Mutating a minibinder against an Edwardsiella YhcH/YjgK/YiaL family protein

A loop tyrosine stands out at this site on the target, a YhcH/YjgK/YiaL family protein from Edwardsiella. Along with several leucines and charged side chains, it faces the strands of an 89-residue minibinder. Every structure and outcome here reflects a computed view of the interface, not a laboratory measurement.

Target sequence: MILGHLDDLTQRGDLPNPIRRALQRALEAGAAHLENGTHPIDGEQLYMNVMTLTPLGAEEKLGEIHRDYLDIQLVLQGEERIDFAMAGQARECQPYQQEGDYQLCAAMMQPQRLIMTPGMFAVFLPGEPHKPGCISRTSDPIRKVVVKLHRDCLKEEK

Starting binder: GLRVPLDENRYLIVRFSKELTRAEVELHDGKKVTTADGEVSKLGDFTVVIVKSKKMNPLALAIAPVKDDKAKAQGRNKDGQFNATAVVQ

The predicted pose of the binder on its target:
Amino acid sequence: MILGHLDDLTQRGDLPNPIRRALQRALEAGAAHLENGTHPIDGEQLYMNVMTLTPLGAEEKLGEIHRDYLDIQLVLQGEERIDFAMAGQARECQPYQQEGDYQLCAAMMQPQRLIMTPGMFAVFLPGEPHKPGCISRTSDPIRKVVVKLHRDCLKEEK
Amino acid sequence: GLRVPLDENRYLIVRFSKELTRAEVELHDGKKVTTADGEVSKLGDFTVVIVKSKKMNPLALAIAPVKDDKAKAQGRNKDGQFNATAVVQ
Repeated sequence: MILGHLDDLTQRGDLPNPIRRALQRALEAGAAHLENGTHPIDGEQLYMNVMTLTPLGAEEKLGEIHRDYLDIQLVLQGEERIDFAMAGQARECQPYQQEGDYQLCAAMMQPQRLIMTPGMFAVFLPGEPHKPGCISRTSDPIRKVVVKLHRDCLKEEK
Repeated sequence: GLRVPLDENRYLIVRFSKELTRAEVELHDGKKVTTADGEVSKLGDFTVVIVKSKKMNPLALAIAPVKDDKAKAQGRNKDGQFNATAVVQ
């Protein structure tokens, strides 16, 4: 998991270049002002989901794991709690769903909590369980973008 | 059917089979309506609907009874209130 802010996107040296470029391309494609829905950026290798959601209590949400894609989760408006854990720490999992690239889980061992505010982004690598859309302090609507980057893009020149 | 709000302009309608093993999921996005089949299962206290289409986002739903007295319900049936949420990808 990698945590950052758009203000530091070009300057931080610990962000892999494929991930930095993916988020930069999503912003250039209009992530901040596109309508809600799925927007392709580069074939099946790179796309984004733009959404507004009302958060729920953490005990009323399921966790998710991906195998083929990374998540770059960017908050544009509101405050979002995201719970996550290390790879291998998901519990009570359903079978992997290949068509949607997800596996649902009801529990995590040693869960960690992120409080996401506008301009913050979190990168969840394949295998890392995460539970977004949780209430932090209020149930006010959250506007966010999830950029999906195919894991094969990490094997390319950094 | 069960209505699941997604945002200001979008919602789902979920219609379960009598056996509670399948569902029909309608995505209402403005005037556009997309329909897909769903497979129903249990995961702990959750009822899960797996949407069997890549053309529909969200790709899964998690439905749980409301347990927190302070939590707002997002769905109802004759026996009580529950929260239904899309899995955010």

The first mutant combines D7A and Q89F. Binder D7, in strand 1, hydrogen-bonds to target N36, while Q89, in strand 8, grazes a largely polar target patch including N49, E64 and K148. The pair presumably makes the binder far inferior to the start, and no reliable pose emerges. Losing a hydrogen bond or putting a phenyl ring among polar groups could each be responsible.

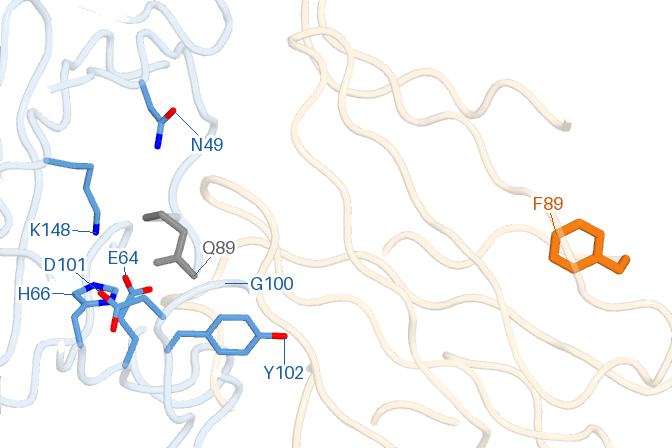
Q89F near target N49, E64 and K148, with the old side chain gray, the new one orange and target residues blue. In every panel, a dashed line is a polar contact in that particular model; only those that persist from model to model count as bonds in the text.

Next come L6F and L43F. Binder L6, in strand 1, only brushes target T52, but L43, in strand 4, nestles among target L62, E92, Q94, L104, C105 and A106. The prediction is much weakened binding relative to the start. The binder cannot be placed with confidence, perhaps because phenylalanine overfills the space around position 43.

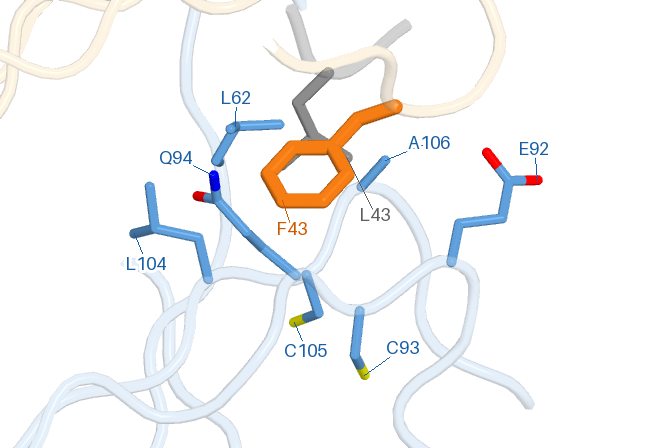
L43F among target L62, Q94, L104 and A106.

L6I gives that same peripheral leucine a different branch, and K54D reverses the charge of a binder loop residue lying against target E99. Together they are expected to weaken binding greatly. There is no dependable pose to inspect, though repulsion between the aspartate and E99 is plausible.

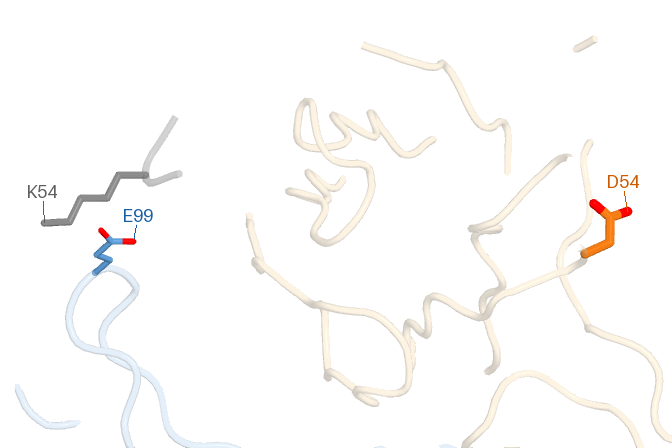
K54D beside target E99.

K42W and Q89L alter two light contacts: binder K42, in strand 4, skims target Q94, and Q89 skims the polar patch. One would expect this mutant to bind about as tightly as the start, which remains the best design so far. W42 still hardly reaches Q94, while L89 meets target M51 and makes a backbone hydrogen bond to N49, apparently for no net gain.

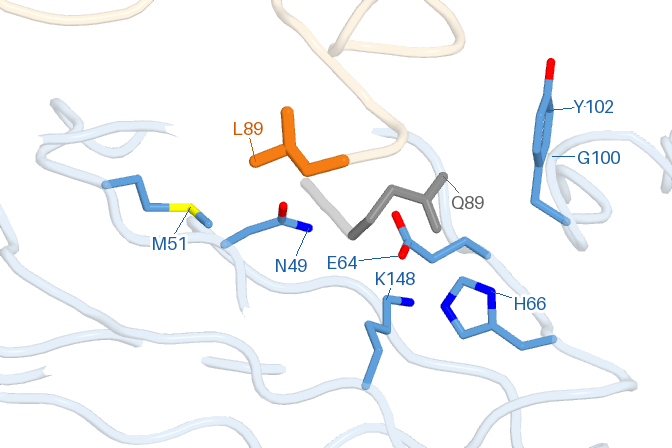
Q89L near target N49, M51 and E64.

F46L and I50L both fall in strand 5, where F46 lies across target E60, K61 and L62, and I50 touches target Q97 and Y102. They seem to diminish predicted affinity sharply, leaving the pose uncertain. Both positions stay hydrophobic, so shape may matter: leucine has neither the flat ring of phenylalanine nor the beta branch of isoleucine.

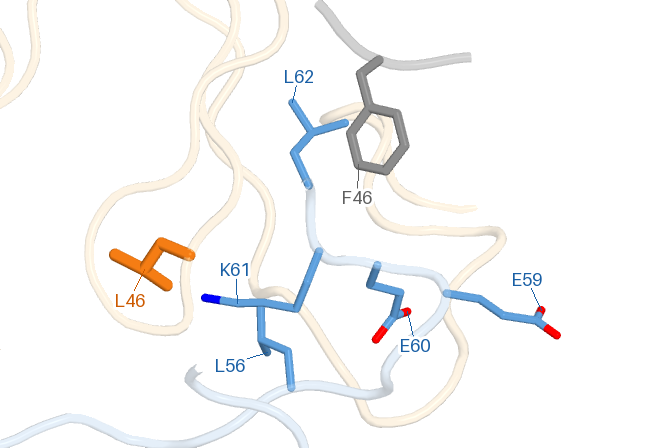
F46L beside target E60, K61 and L62.

A73V changes a strand 7 residue with no lasting target contact, and T85P replaces a strand 8 threonine that touches target L56 and hydrogen-bonds to K61. The pair presumably makes a binder superior to the start, and it becomes the best design so far. V73 just reaches L56, P85 has no steady partner, and the pose shifts. Binder K72 now rests on target L56 and E60, and binder Q74 on target K61, while binder I50 and K54 let go of target Y102 and E99, respectively. The gain may come from this reseating of strand 7, though neither mutation can be credited alone.

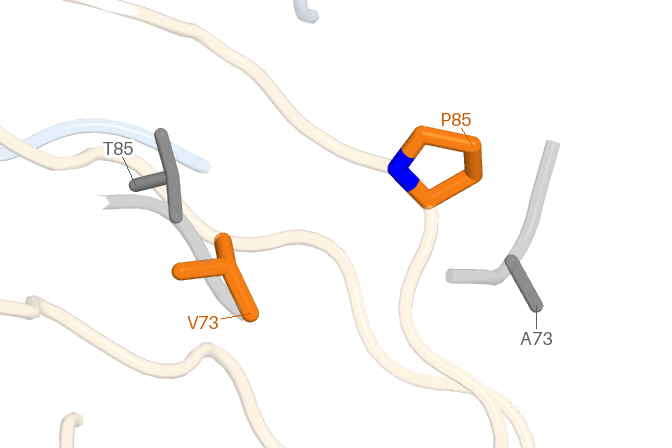
T85P and A73V, with no target residue close enough to draw.

On that background, L43F is paired with N83M. Binder L43 occupies its usual niche, and N83, in strand 8, touches target L56 and hydrogen-bonds to K61 and the backbone of T54 and G133. Binding is predicted to be much weaker than for the best design so far, with no trustworthy pose. Methionine cannot reproduce the amide's hydrogen bonds, and the ring at 43 may again be too bulky.

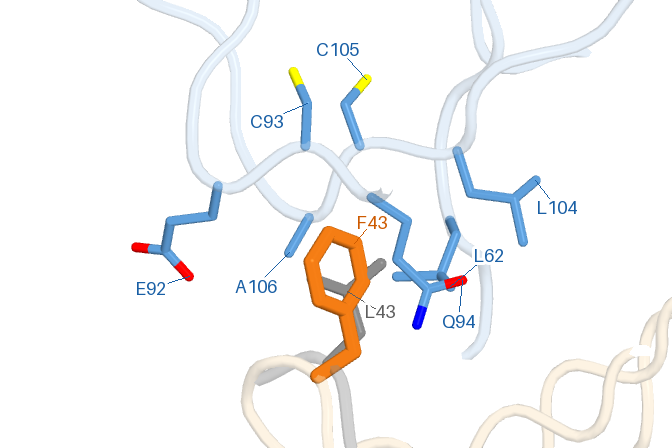
L43F with target L62, E92, L104 and C105.

I50L returns, now with A60L in strand 6. Binder I50 contacts target Q97, and A60 sits against target Y102. These mutations are expected to weaken binding severely. The placement is unresolved, but leucine might crowd the tyrosine where a methyl group fits, and I50L remains a suspect too.

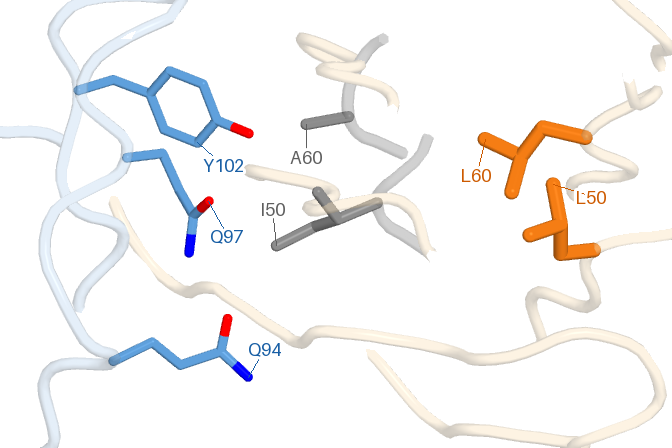
I50L and A60L near target Q94, Q97 and Y102.

A62G removes a strand 6 methyl group that touches target L62, and D79E lengthens a loop side chain at the fringe of target G37, T38 and N49. One would expect this mutant to bind far more weakly than the best design so far. No convincing pose results. Glycine could cost both packing and strand stability, or the longer acid could fit poorly.

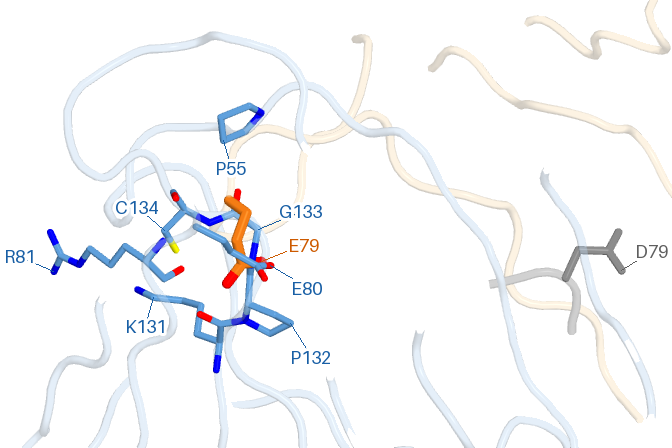
D79E with target P55, P132 and G133.

V48M and K78D follow. Binder V48, in strand 5, contacts target Q94 and L104, and loop residue K78 makes a backbone hydrogen bond to target T38. The pair seems to lower modelled affinity greatly. M48 leans on target L62 instead, and D78 has no stable contact. Binder L43 gains target C93, but binder I50, A60 and Q74 lose their packing with target Q97, Y102 and K61, respectively, suggesting a disturbance that spreads across the sheet.

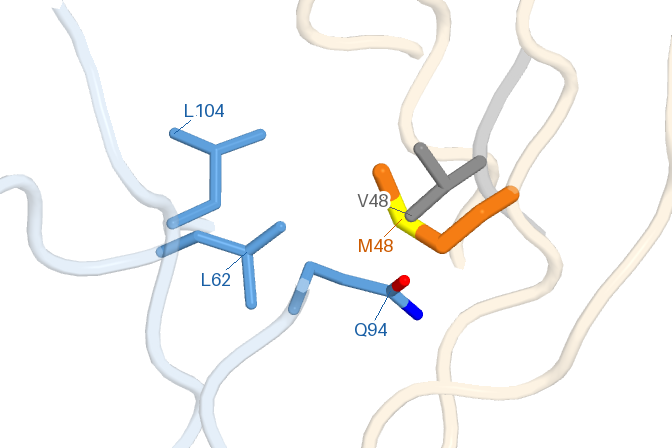
V48M among target L62, Q94 and L104.

S17N and A64L are both in binder loops, where S17 has no regular partner and A64 grazes target E60. They presumably give a binder superior to the best design so far, and both are carried forward. N17 stays out of contact, while L64 settles against E60. Binder K72 forms a salt bridge with that glutamate, binder I50 regains target Y102, and binder K52 meets target E99, although hydrogen bonds from binder K78 to target T38 and binder Q81 to target E64 disappear. Leucine's longer reach is the likelier cause, but it is not tested alone.

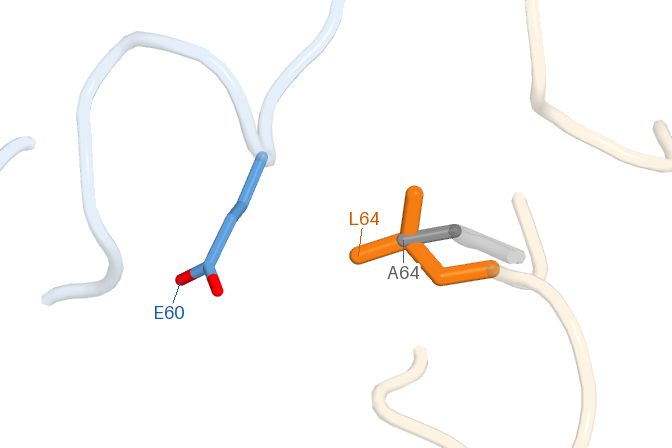
A64L beside target E60.

F46E puts an acid in place of the ring covering target E60, K61 and L62, while L59V shortens a strand 6 residue that now only brushes target Y102. The computed verdict is greatly weakened binding, without a well-defined pose. Glutamate probably gives up nonpolar packing while bringing a like charge near E60. Taken with the F46L mutant, this suggests a preference for the ring.

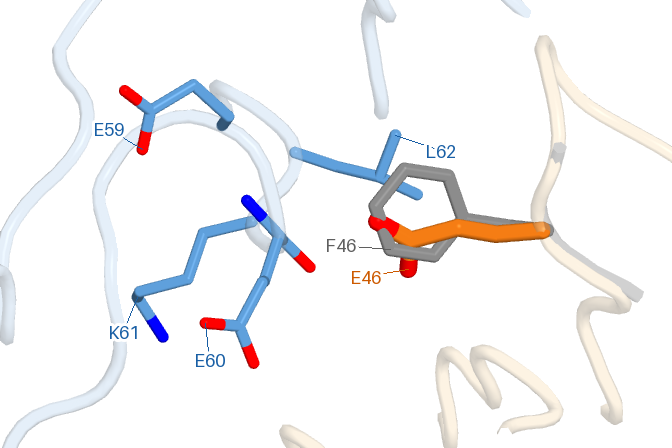
F46E near target E59, E60, K61 and L62.

G44A adds a methyl group in a binder loop, and P85T restores the strand 8 threonine. Neither outgoing residue has a persistent target contact. The pair is expected to improve binding, and this mutant becomes the best design so far. A44 lightly touches target E92 and A106, and T85 does not recover its original partners. Binder K52 trades target E99 for a hydrogen bond to Q97, binder K78 regains target T38, and binder D79 meets target G37. Binder I50 loses target Y102, and binder K72 its salt bridge. These exchanges do not clearly explain the gain, which might reflect a steadier loop or a more regular strand.

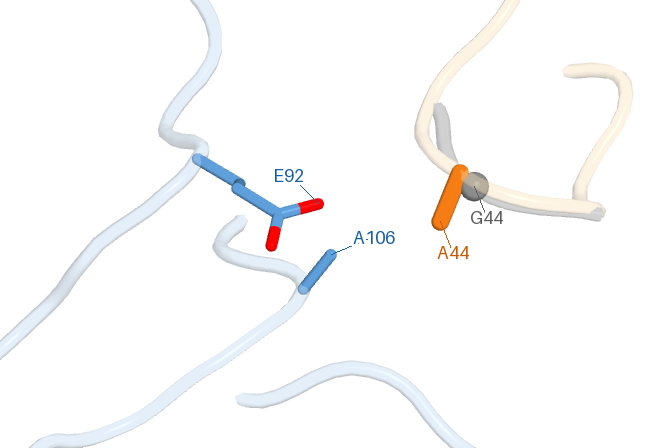
G44A near target E92 and A106.

P58Y and N83Y introduce two tyrosines. Binder P58, in a loop, rests against target E99, and N83 still touches target L56 and bonds to T54, G133 and K61. One would expect far weaker binding than for the best design so far. The pose is in doubt. Tyrosine may be too large for the asparagine's hydrogen-bonded niche, and losing proline could loosen the loop.

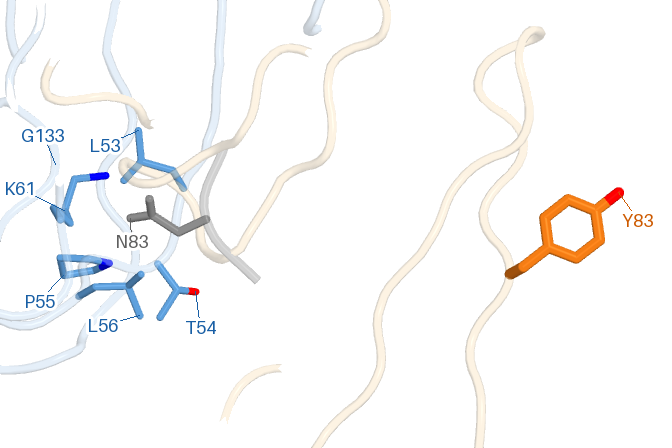
N83Y among target T54, L56, K61 and G133.

V48Y comes with R76N. Binder V48 now touches target Q94, while R76, in strand 7, forms a salt bridge with target E64, hydrogen-bonds to the G100 backbone and lies against Y102, near the like charge of K148. The pair seems to diminish predicted affinity, plainly though not drastically, and is not kept. Y48 contacts target Q94 and L104, and N76 hydrogen-bonds to target E64 and touches Y102 and L104. Several other hydrogen bonds form, but the salt bridge is gone, binder S41 loses its bond to target Q94, and binder L43 parts from target L104 and C105. Those losses probably outweigh the additions.

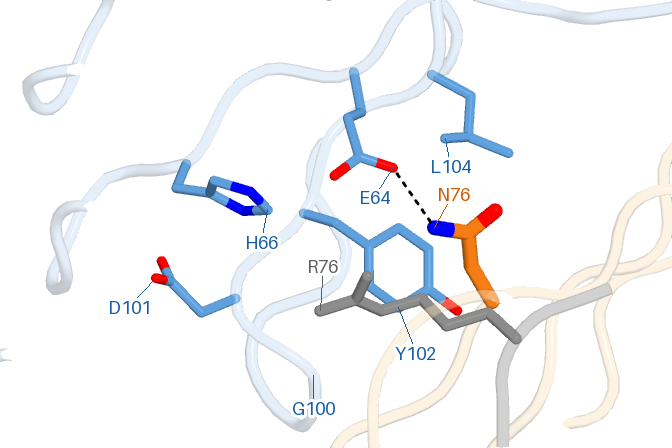
R76N near target E64, G100, Y102 and L104.

The best design overall carries S17N, G44A, A64L and A73V, with threonine back at 85. It has a confidently modelled interface and is predicted to bind far better than the start.

Final binder: GLRVPLDENRYLIVRFNKELTRAEVELHDGKKVTTADGEVSKLADFTVVIVKSKKMNPLALAILPVKDDKAKVQGRNKDGQFNATAVVQ

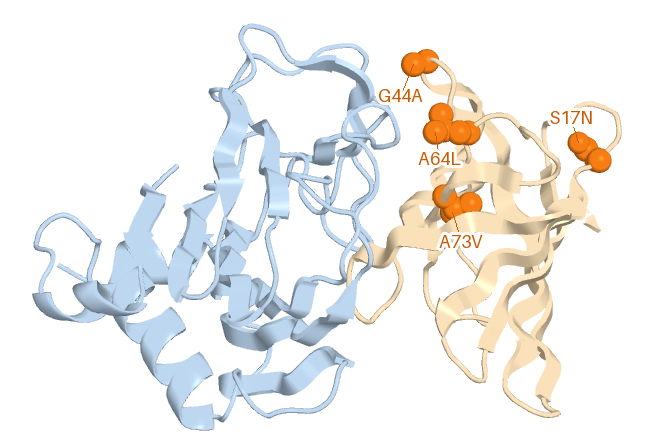
The whole final complex, with the target pale blue, the binder pale orange and side chains that differ from the start as orange spheres.

For this target, the predictions favor closely fitted nonpolar side chains on the binder's strands: leucine at 43 in the niche around target L104, phenylalanine at 46 over target E60 to L62, beta-branched residues at 48 and 50 by target Q94 and Q97, and alanines at 60 and 62 against target Y102 and L62. In the loop, leucine at 64 extends that surface to target E60.

They also favor long polar side chains on strand 7, with binder K72 against target L56 and E60, Q74 along target K61, and R76 paired with target E64. Hydrogen bonds complete the interface, including binder S41 to target Q94, D79 to target T38, and N83 to the target backbone at T54 and G133.

Because the mutations come in pairs, each positional preference is an inference. With that caution, the predictions argue against extra bulk at binder positions 43, 48, 60 and 83, acids facing target E60 or E99, and giving up the binder's ring at 46, methyl group at 62 or arginine at 76.